# Shaping a nanobody against an elicitin

An arginine projects from a helix of the elicitin from *Lagenidium giganteum*, offering a binder both a positive charge and a long stem to rest against. Here a nanobody is mutated against the surface around it. All structures and outcomes are computed, and none has been tested experimentally.

Target sequence: MKLSVVTFAAIGLMASGIHAWSEEPCVFFERNKITRALTKLWGNSDVVACSNDSGYDITTASAGPTDEQLRNMCELDACKRVIKFIVSKDLPDCVFTTPSGVAKNMKGEAADFGPTCDALK

Starting nanobody: QVQLVESGGGLVQPGGSLRLSCVDSRSNSKYVIHNWYRQAPGKERELVAALYFEGYPEYADSVKGRFTISRDNAKNTVYLQMRDLKPEDTAVYYCNLFYFNDDDDTPWGQGTQVTVSS

Modelled complex:
Amino acid sequence: MKLSVVTFAAIGLMASGIHAWSEEPCVFFERNKITRALTKLWGNSDVVACSNDSGYDITTASAGPTDEQLRNMCELDACKRVIKFIVSKDLPDCVFTTPSGVAKNMKGEAADFGPTCDALK
Amino acid sequence: QVQLVESGGGLVQPGGSLRLSCVDSRSNSKYVIHNWYRQAPGKERELVAALYFEGYPEYADSVKGRFTISRDNAKNTVYLQMRDLKPEDTAVYYCNLFYFNDDDDTPWGQGTQVTVSS
Repeated sequence: MKLSVVTFAAIGLMASGIHAWSEEPCVFFERNKITRALTKLWGNSDVVACSNDSGYDITTASAGPTDEQLRNMCELDACKRVIKFIVSKDLPDCVFTTPSGVAKNMKGEAADFGPTCDALK
Repeated sequence: QVQLVESGGGLVQPGGSLRLSCVDSRSNSKYVIHNWYRQAPGKERELVAALYFEGYPEYADSVKGRFTISRDNAKNTVYLQMRDLKPEDTAVYYCNLFYFNDDDDTPWGQGTQVTVSS
């Protein structure tokens, strides 16, 4: 079942900024840059608070948040600060695969958070 | 401020080996990323190897299987072991560090020249 492909296409058409984020895998220097930028989130109290209070553990999740988890994240200042930090790093536009095998465009996910939250109001 | 000194470069024949060294003066940090870059004449500096926090290494495709990055904590030294060297590996090699508590990589040093020629 390939639900993730359909979901991404639909989201891309509805986004207010209308960016088609890259689906290409990150190359080595891009993965290095992402890893270095996200180092500050290691043990970060906002990451812990966001994970606990939303019910979505950003660090261990094997999938995206449920609709309820996402709504919770949209209302939590800790989650907003984490997203703002990630956006500020100006990450490469590429698909980063975590050690757990989760593949996501970190730049796109962070940039789309605000518009996604606005669409849920 | 951290100062890094690269050494171990030289002239070597194709198929040869060299071990580069980079002395890391910040011995009490356990959260540091070590990087090796290289720059050939007229080209942009490129990342060739990284050693992440938990000792996890990563390599550029062009050197994977031939280069090994490692750390000797007792000597505060990071190594780049290069085997099966090829003419396209000719470059000035640089190390730098990214510390968990700092926002910036260390400044570039002078580097160490590696020349692979018959």

Numbering is sequential along each chain, not by an antibody scheme. Initially, binder I33, F98 and D105 meet that arginine, target R36. Binder L47, A50, E58 and A60 surround target F28, while binder F100 lies against target T39 and K40. Each candidate mutates the baseline, the best nanobody so far, and is compared with it.

## F to V at position 98

Is this candidate predicted to bind more strongly?

Prediction: Yes, it appears to, and becomes the baseline. In CDR3, valine rests against target R36 as phenylalanine did, although binder F100 loses target T39. A compact side chain may fit more easily beside the helix.

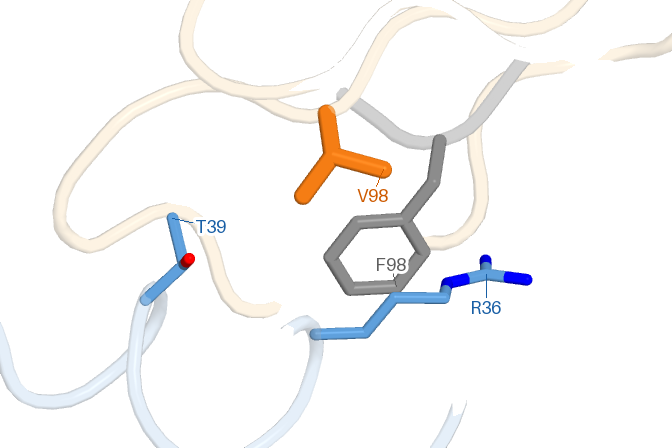
F to V at position 98 near target R36 and T39, with the old side chain gray, the new one orange and target residues blue. Throughout, dashed lines are the polar contacts of just the one model drawn; the text goes by what most predictions agree on, which may be fewer bonds.

## I to T at position 33, Y to I at 59, Y to S at 99

Is this combination an upgrade for predicted binding?

Prediction: No, it's a downgrade. In CDR1, I33 sits against target T35 and R36, whereas threonine only grazes R36 and T39. Binder positions 59 and 99 stay peripheral. Lost nonpolar contact is a plausible cause, but no mutation is isolated.

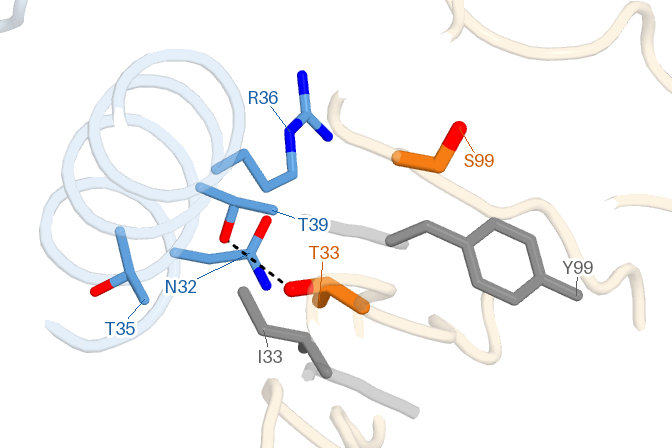
I to T at position 33 and Y to S at 99, with target N32, T35, R36 and T39.

## I to L at position 33

Does this mutation help, hurt or stay neutral?

Prediction: It helps, and joins the baseline. Leucine keeps target T35 and R36. Binder V98 now reaches target K40 and binder N101 hydrogen-bonds to target N44, though binder Y52 loses its bond to target N32. Leucine's different branching may let CDR3 settle closer.

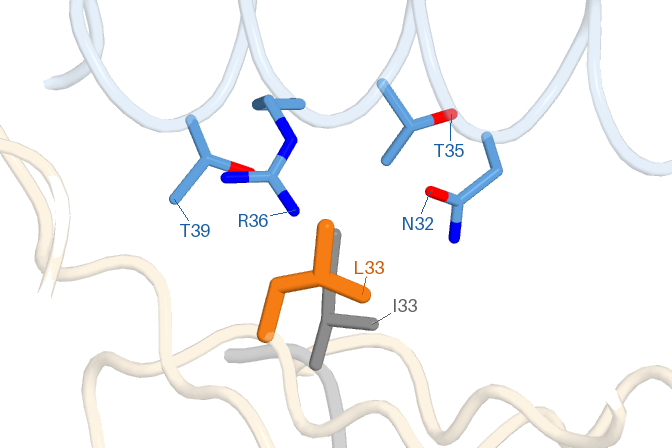
I to L at position 33, with target N32, T35, R36 and T39.

## E to R at position 58, Y to K at 59, Y to G at 99

Is stronger binding expected from this candidate?

Prediction: No, it appears far weaker, and no reliable placement emerges. In the baseline, CDR2's E58 leans on target F28 and forms a salt bridge with target R31. Arginine could repel that partner, though the two lost tyrosines, both marginal contacts, may also matter.

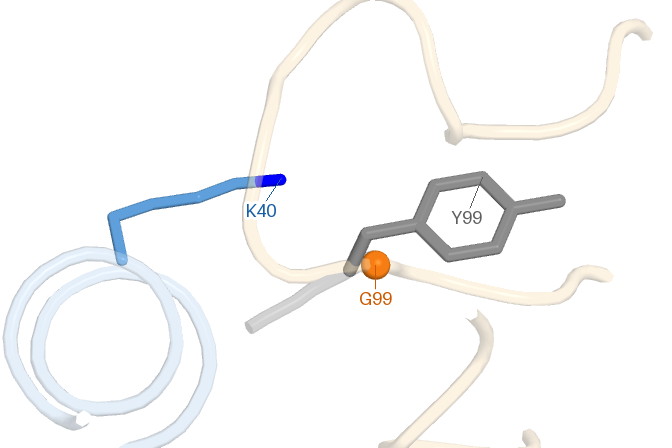
Y to G at position 99, with target K40.

## Y to R at position 52, E to V at 58, F to W at 100

Does this set upgrade the baseline?

Prediction: No, it's a steep downgrade, with no trustworthy arrangement of the complex. Valine cannot keep the salt bridge to target R31, arginine brings charge to a contact with target T35, and tryptophan adds bulk by target T39 and W42. Any could contribute.

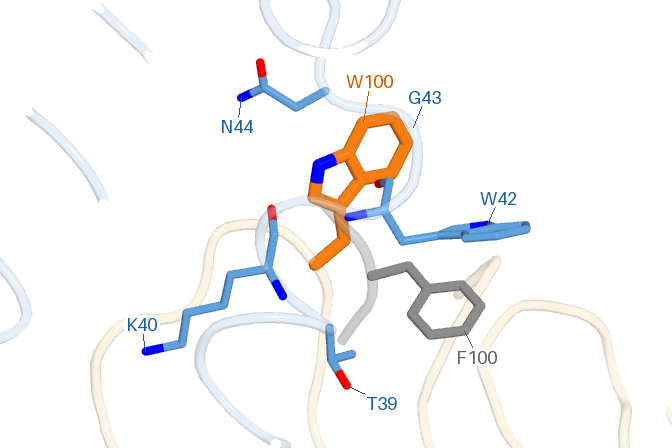
F to W at position 100, with target T39, K40, W42, G43 and N44.

## A to I at position 50, D to S at 102, D to S at 103

How do these mutations rate: helpful, harmful or neutral?

Prediction: Harmful. Binder I50 adds target N32 to its contact with F28, and binder S102 gains a backbone bond with target K40. However, binder D103's salt bridges to target K40 and K89 vanish, as does its contact with F85. Losing charge beside these lysines may outweigh the gains.

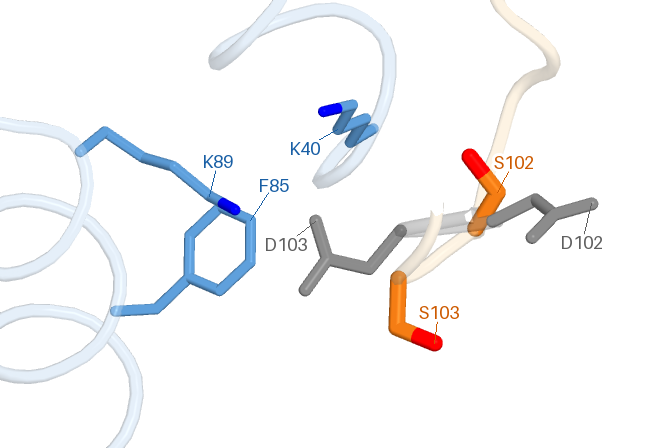
D to S at positions 102 and 103, with target K40, F85 and K89.

## Y to F at position 52

Is this candidate predicted to hold the target more tightly?

Prediction: No, it appears to bind more weakly. This CDR2 ring lies against target T35 with or without its hydroxyl, so the contacts leave the decline unexplained.

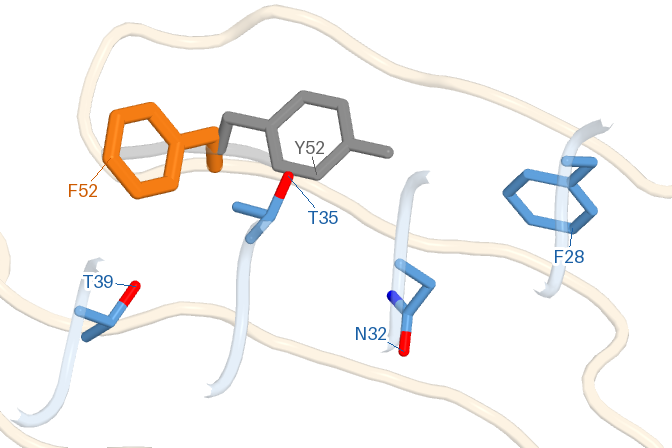
Y to F at position 52, with target F28, N32, T35 and T39.

## V to E at position 98

Is glutamate here an upgrade?

Prediction: No, it's a large downgrade. Valine nestles against target R36, T39 and K40. Glutamate forms salt bridges with R36 and K40 but gives up T39, while binder L33 loses target T35 and binder N101 its bond to target N44. Burying a charge may cost more than the pairing returns.

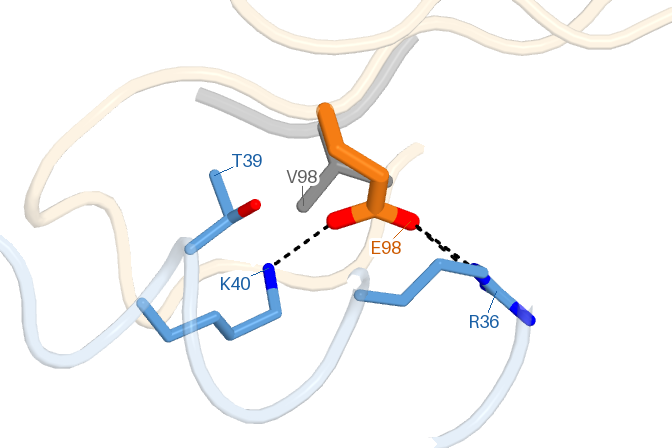
V to E at position 98, with target R36, T39 and K40.

## D to E at position 102

Does the longer acid help, hurt or make no difference?

Prediction: It is neutral, so the baseline stands. Either residue only brushes target K40. Binder Y37, in the framework, loses its hydrogen bond to target R36 at no evident cost.

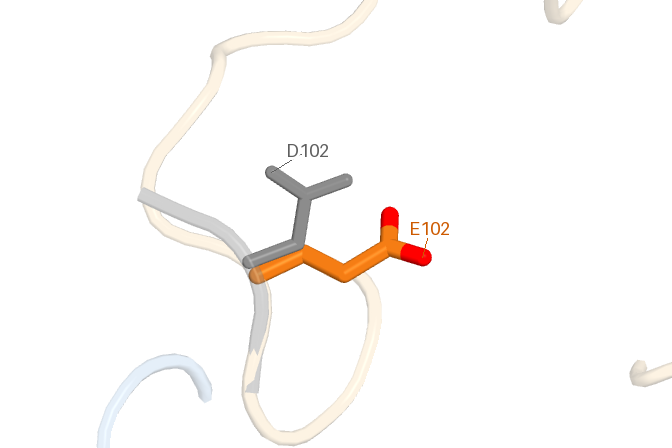
D to E at position 102, with no target residue near enough to draw.

## V to M at position 98, N to E at 101, D to A at 102

Is this candidate expected to bind more strongly?

Prediction: No, it appears much weaker. Methionine keeps valine's partners and position 102 stays marginal. Binder N101 makes backbone bonds with target T39, K40 and W42 and also bonds to N44, whereas glutamate finds no stable contact. That loss is a suspect, though methionine's extra length could contribute.

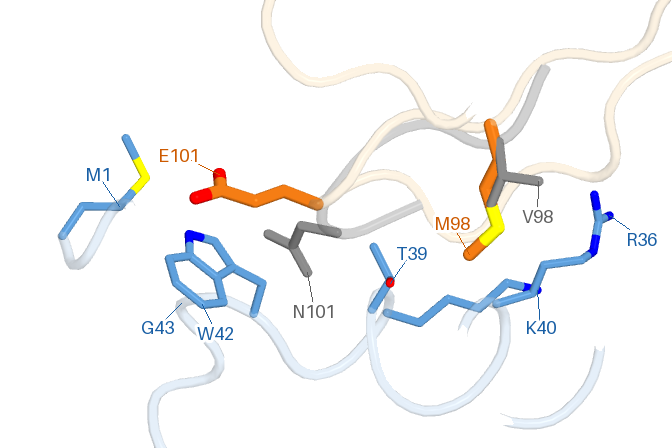
N to E at position 101 and V to M at 98, with the old binder laid onto the new pose beside target R36, T39, K40, W42 and G43.

## Y to F at position 52, E to D at 58, D to E at 102

Is this trio an upgrade over the baseline?

Prediction: No, it's a sideways move and is not kept. Binder F52 extends to target L38 and P99, binder D58 retains target F28 and R31, and binder Y31 and F53 gain target W42. Binder A50 loses target F28 and binder N101 loses bonds to target T39 and N44, perhaps cancelling the gains.

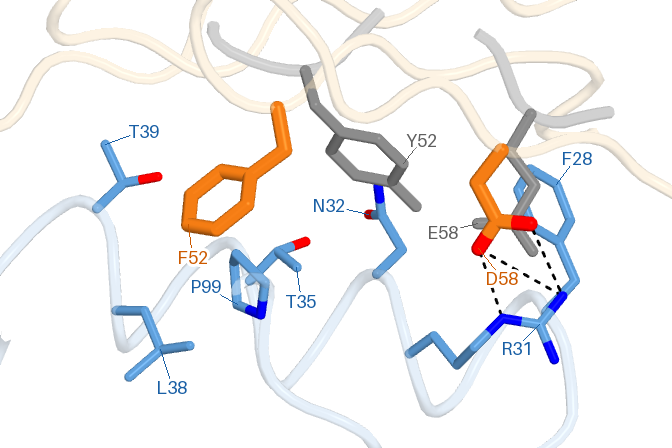
Y to F at position 52 and E to D at 58, with target F28, R31, T35, L38 and P99.

## N to K at position 96

Is this mutation helpful, harmful or neutral?

Prediction: Neutral, and it is set aside. In CDR3, asparagine hydrogen-bonds to target R36, while lysine has no lasting partner. That bond seems dispensable.

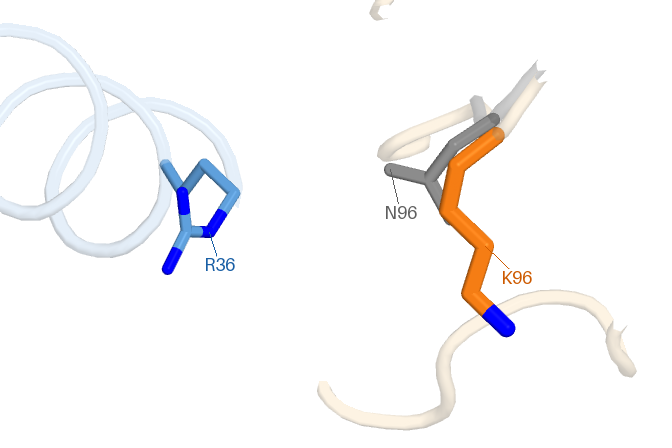
N to K at position 96, with target R36.

## D to R at position 102

Is the charge reversal predicted to strengthen binding?

Prediction: No, it appears comparable, leaving the baseline unchanged. Arginine, like aspartate, merely skims target K40, probably too loosely for charge to matter.

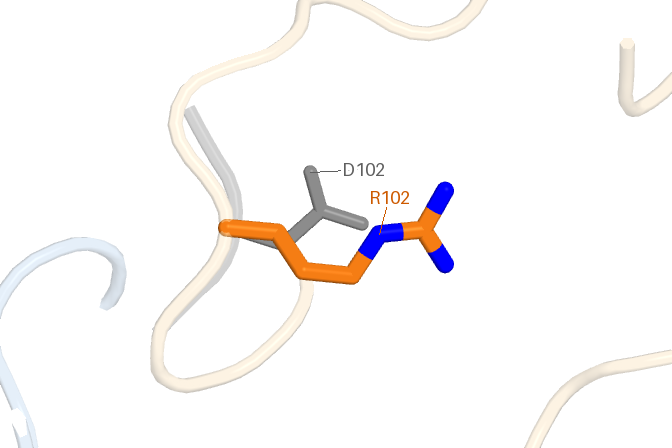
D to R at position 102, with no target residue within drawing range.

## N to Y at position 101

Does tyrosine here upgrade the design?

Prediction: No, it's a downgrade. The ring lies against target W42 and G43, but asparagine's backbone bonds and its link to target N44 disappear, as does binder D103's salt bridge to target K40. A small, uncharged polar residue may better support this CDR3 conformation.

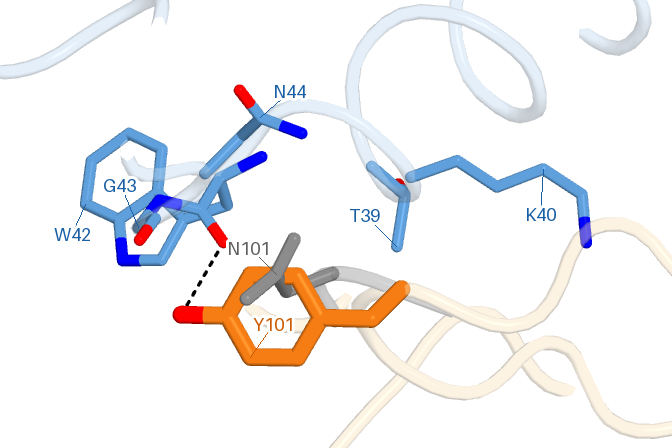
N to Y at position 101, with target T39, K40, W42, G43 and N44.

## Y to F at position 52, E to D at 58, Y to S at 99

Does this combination help, hurt or stay neutral?

Prediction: It helps, and all three mutations enter the baseline. The nanobody shifts: its F52 and Y56 reach target P99, its F53 gains target W42, and its D58 keeps target F28 and R31. Binder N101 gives up bonds to target T39 and N44.

The earlier sideways candidate shares the CDR2 mutations, which suggests that serine at 99, or keeping D102, makes the difference. Serine scarcely touches the target, so any effect is probably indirect. It and F52 each appear in a weaker candidate too, so context seems to matter.

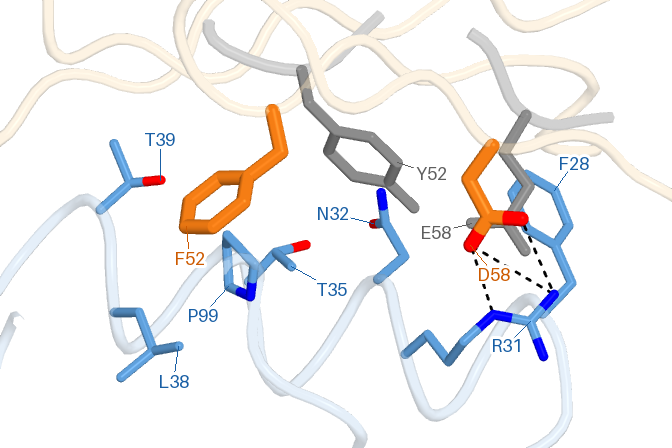
Y to F at position 52 and E to D at 58, with target F28, R31, T35, L38 and P99.

## D to Y at position 58

Is this candidate predicted to bind more strongly?

Prediction: No, it appears far weaker, with no dependable binding position. Tyrosine adds bulk beside target F28 and cannot form aspartate's salt bridge with target R31. Every candidate lacking an acid here fares very poorly, suggesting that this pairing anchors the nanobody.

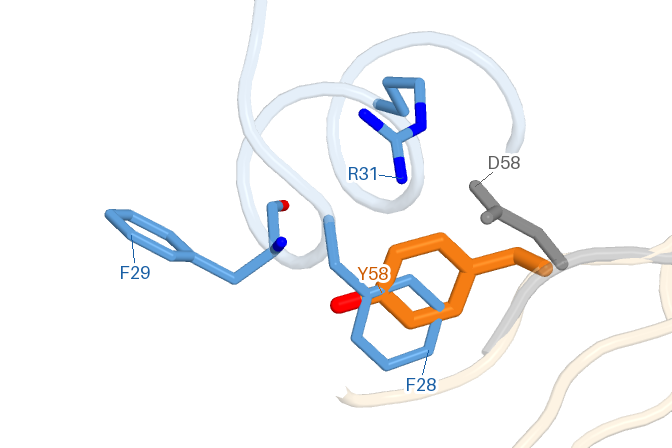
D to Y at position 58, with the variant laid onto the earlier pose beside target F28, F29 and R31.

## D to G at position 105

Is glycine here an upgrade?

Prediction: No, it's a downgrade. CDR3 loses this residue's salt bridge with target R36, and binder F100 leaves target G43. Binder D103's new bonds to target R36 and K89 apparently do not compensate. Added flexibility may also hurt.

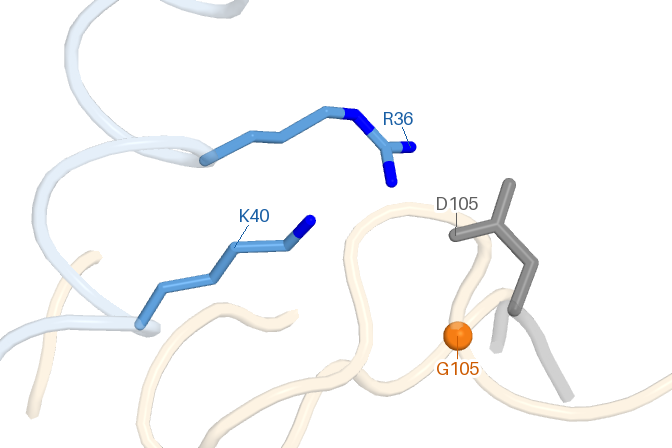
D to G at position 105, with target R36 and K40.

## What this target wants

The best design carries L33, F52, D58, V98 and S99. It is predicted to bind far better than the start, with moderate confidence in its interface.

Final nanobody: QVQLVESGGGLVQPGGSLRLSCVDSRSNSKYVLHNWYRQAPGKERELVAALFFEGYPDYADSVKGRFTISRDNAKNTVYLQMRDLKPEDTAVYYCNLVSFNDDDDTPWGQGTQVTVSS

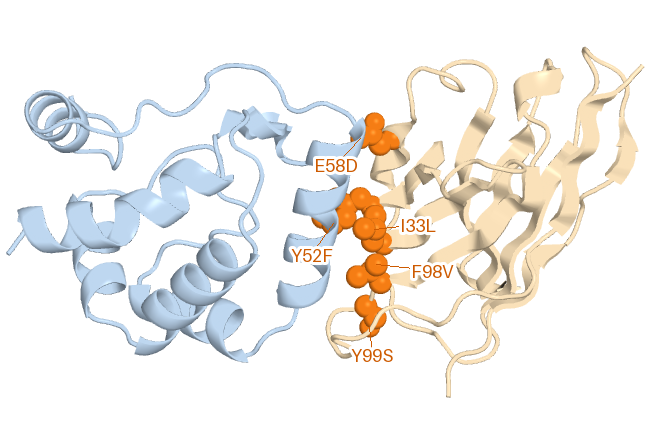
The final complex, with the target pale blue, the binder pale orange and the side chains that differ from the start as orange spheres.

The predictions favor a nonpolar center flanked by acids. Binder L33 and V98 supply modest hydrophobic side chains along target T35, R36, T39 and K40. On either side, an acid at binder position 58 pairs with target R31, and binder D105 pairs with target R36. Binder L47 and A60 cover target F28, while binder aromatics at 31, 53 and 100 meet target W42 and those at 52 and 56 meet target P99.

Binder positions 96 and 102 tolerate the substitutions tried singly, whereas N101 and, less certainly, D103 seem worth keeping. The predictions argue against removing the acid at 58 or 105, adding a bulky ring at 101, or placing an acid at 98, even though it forms salt bridges there.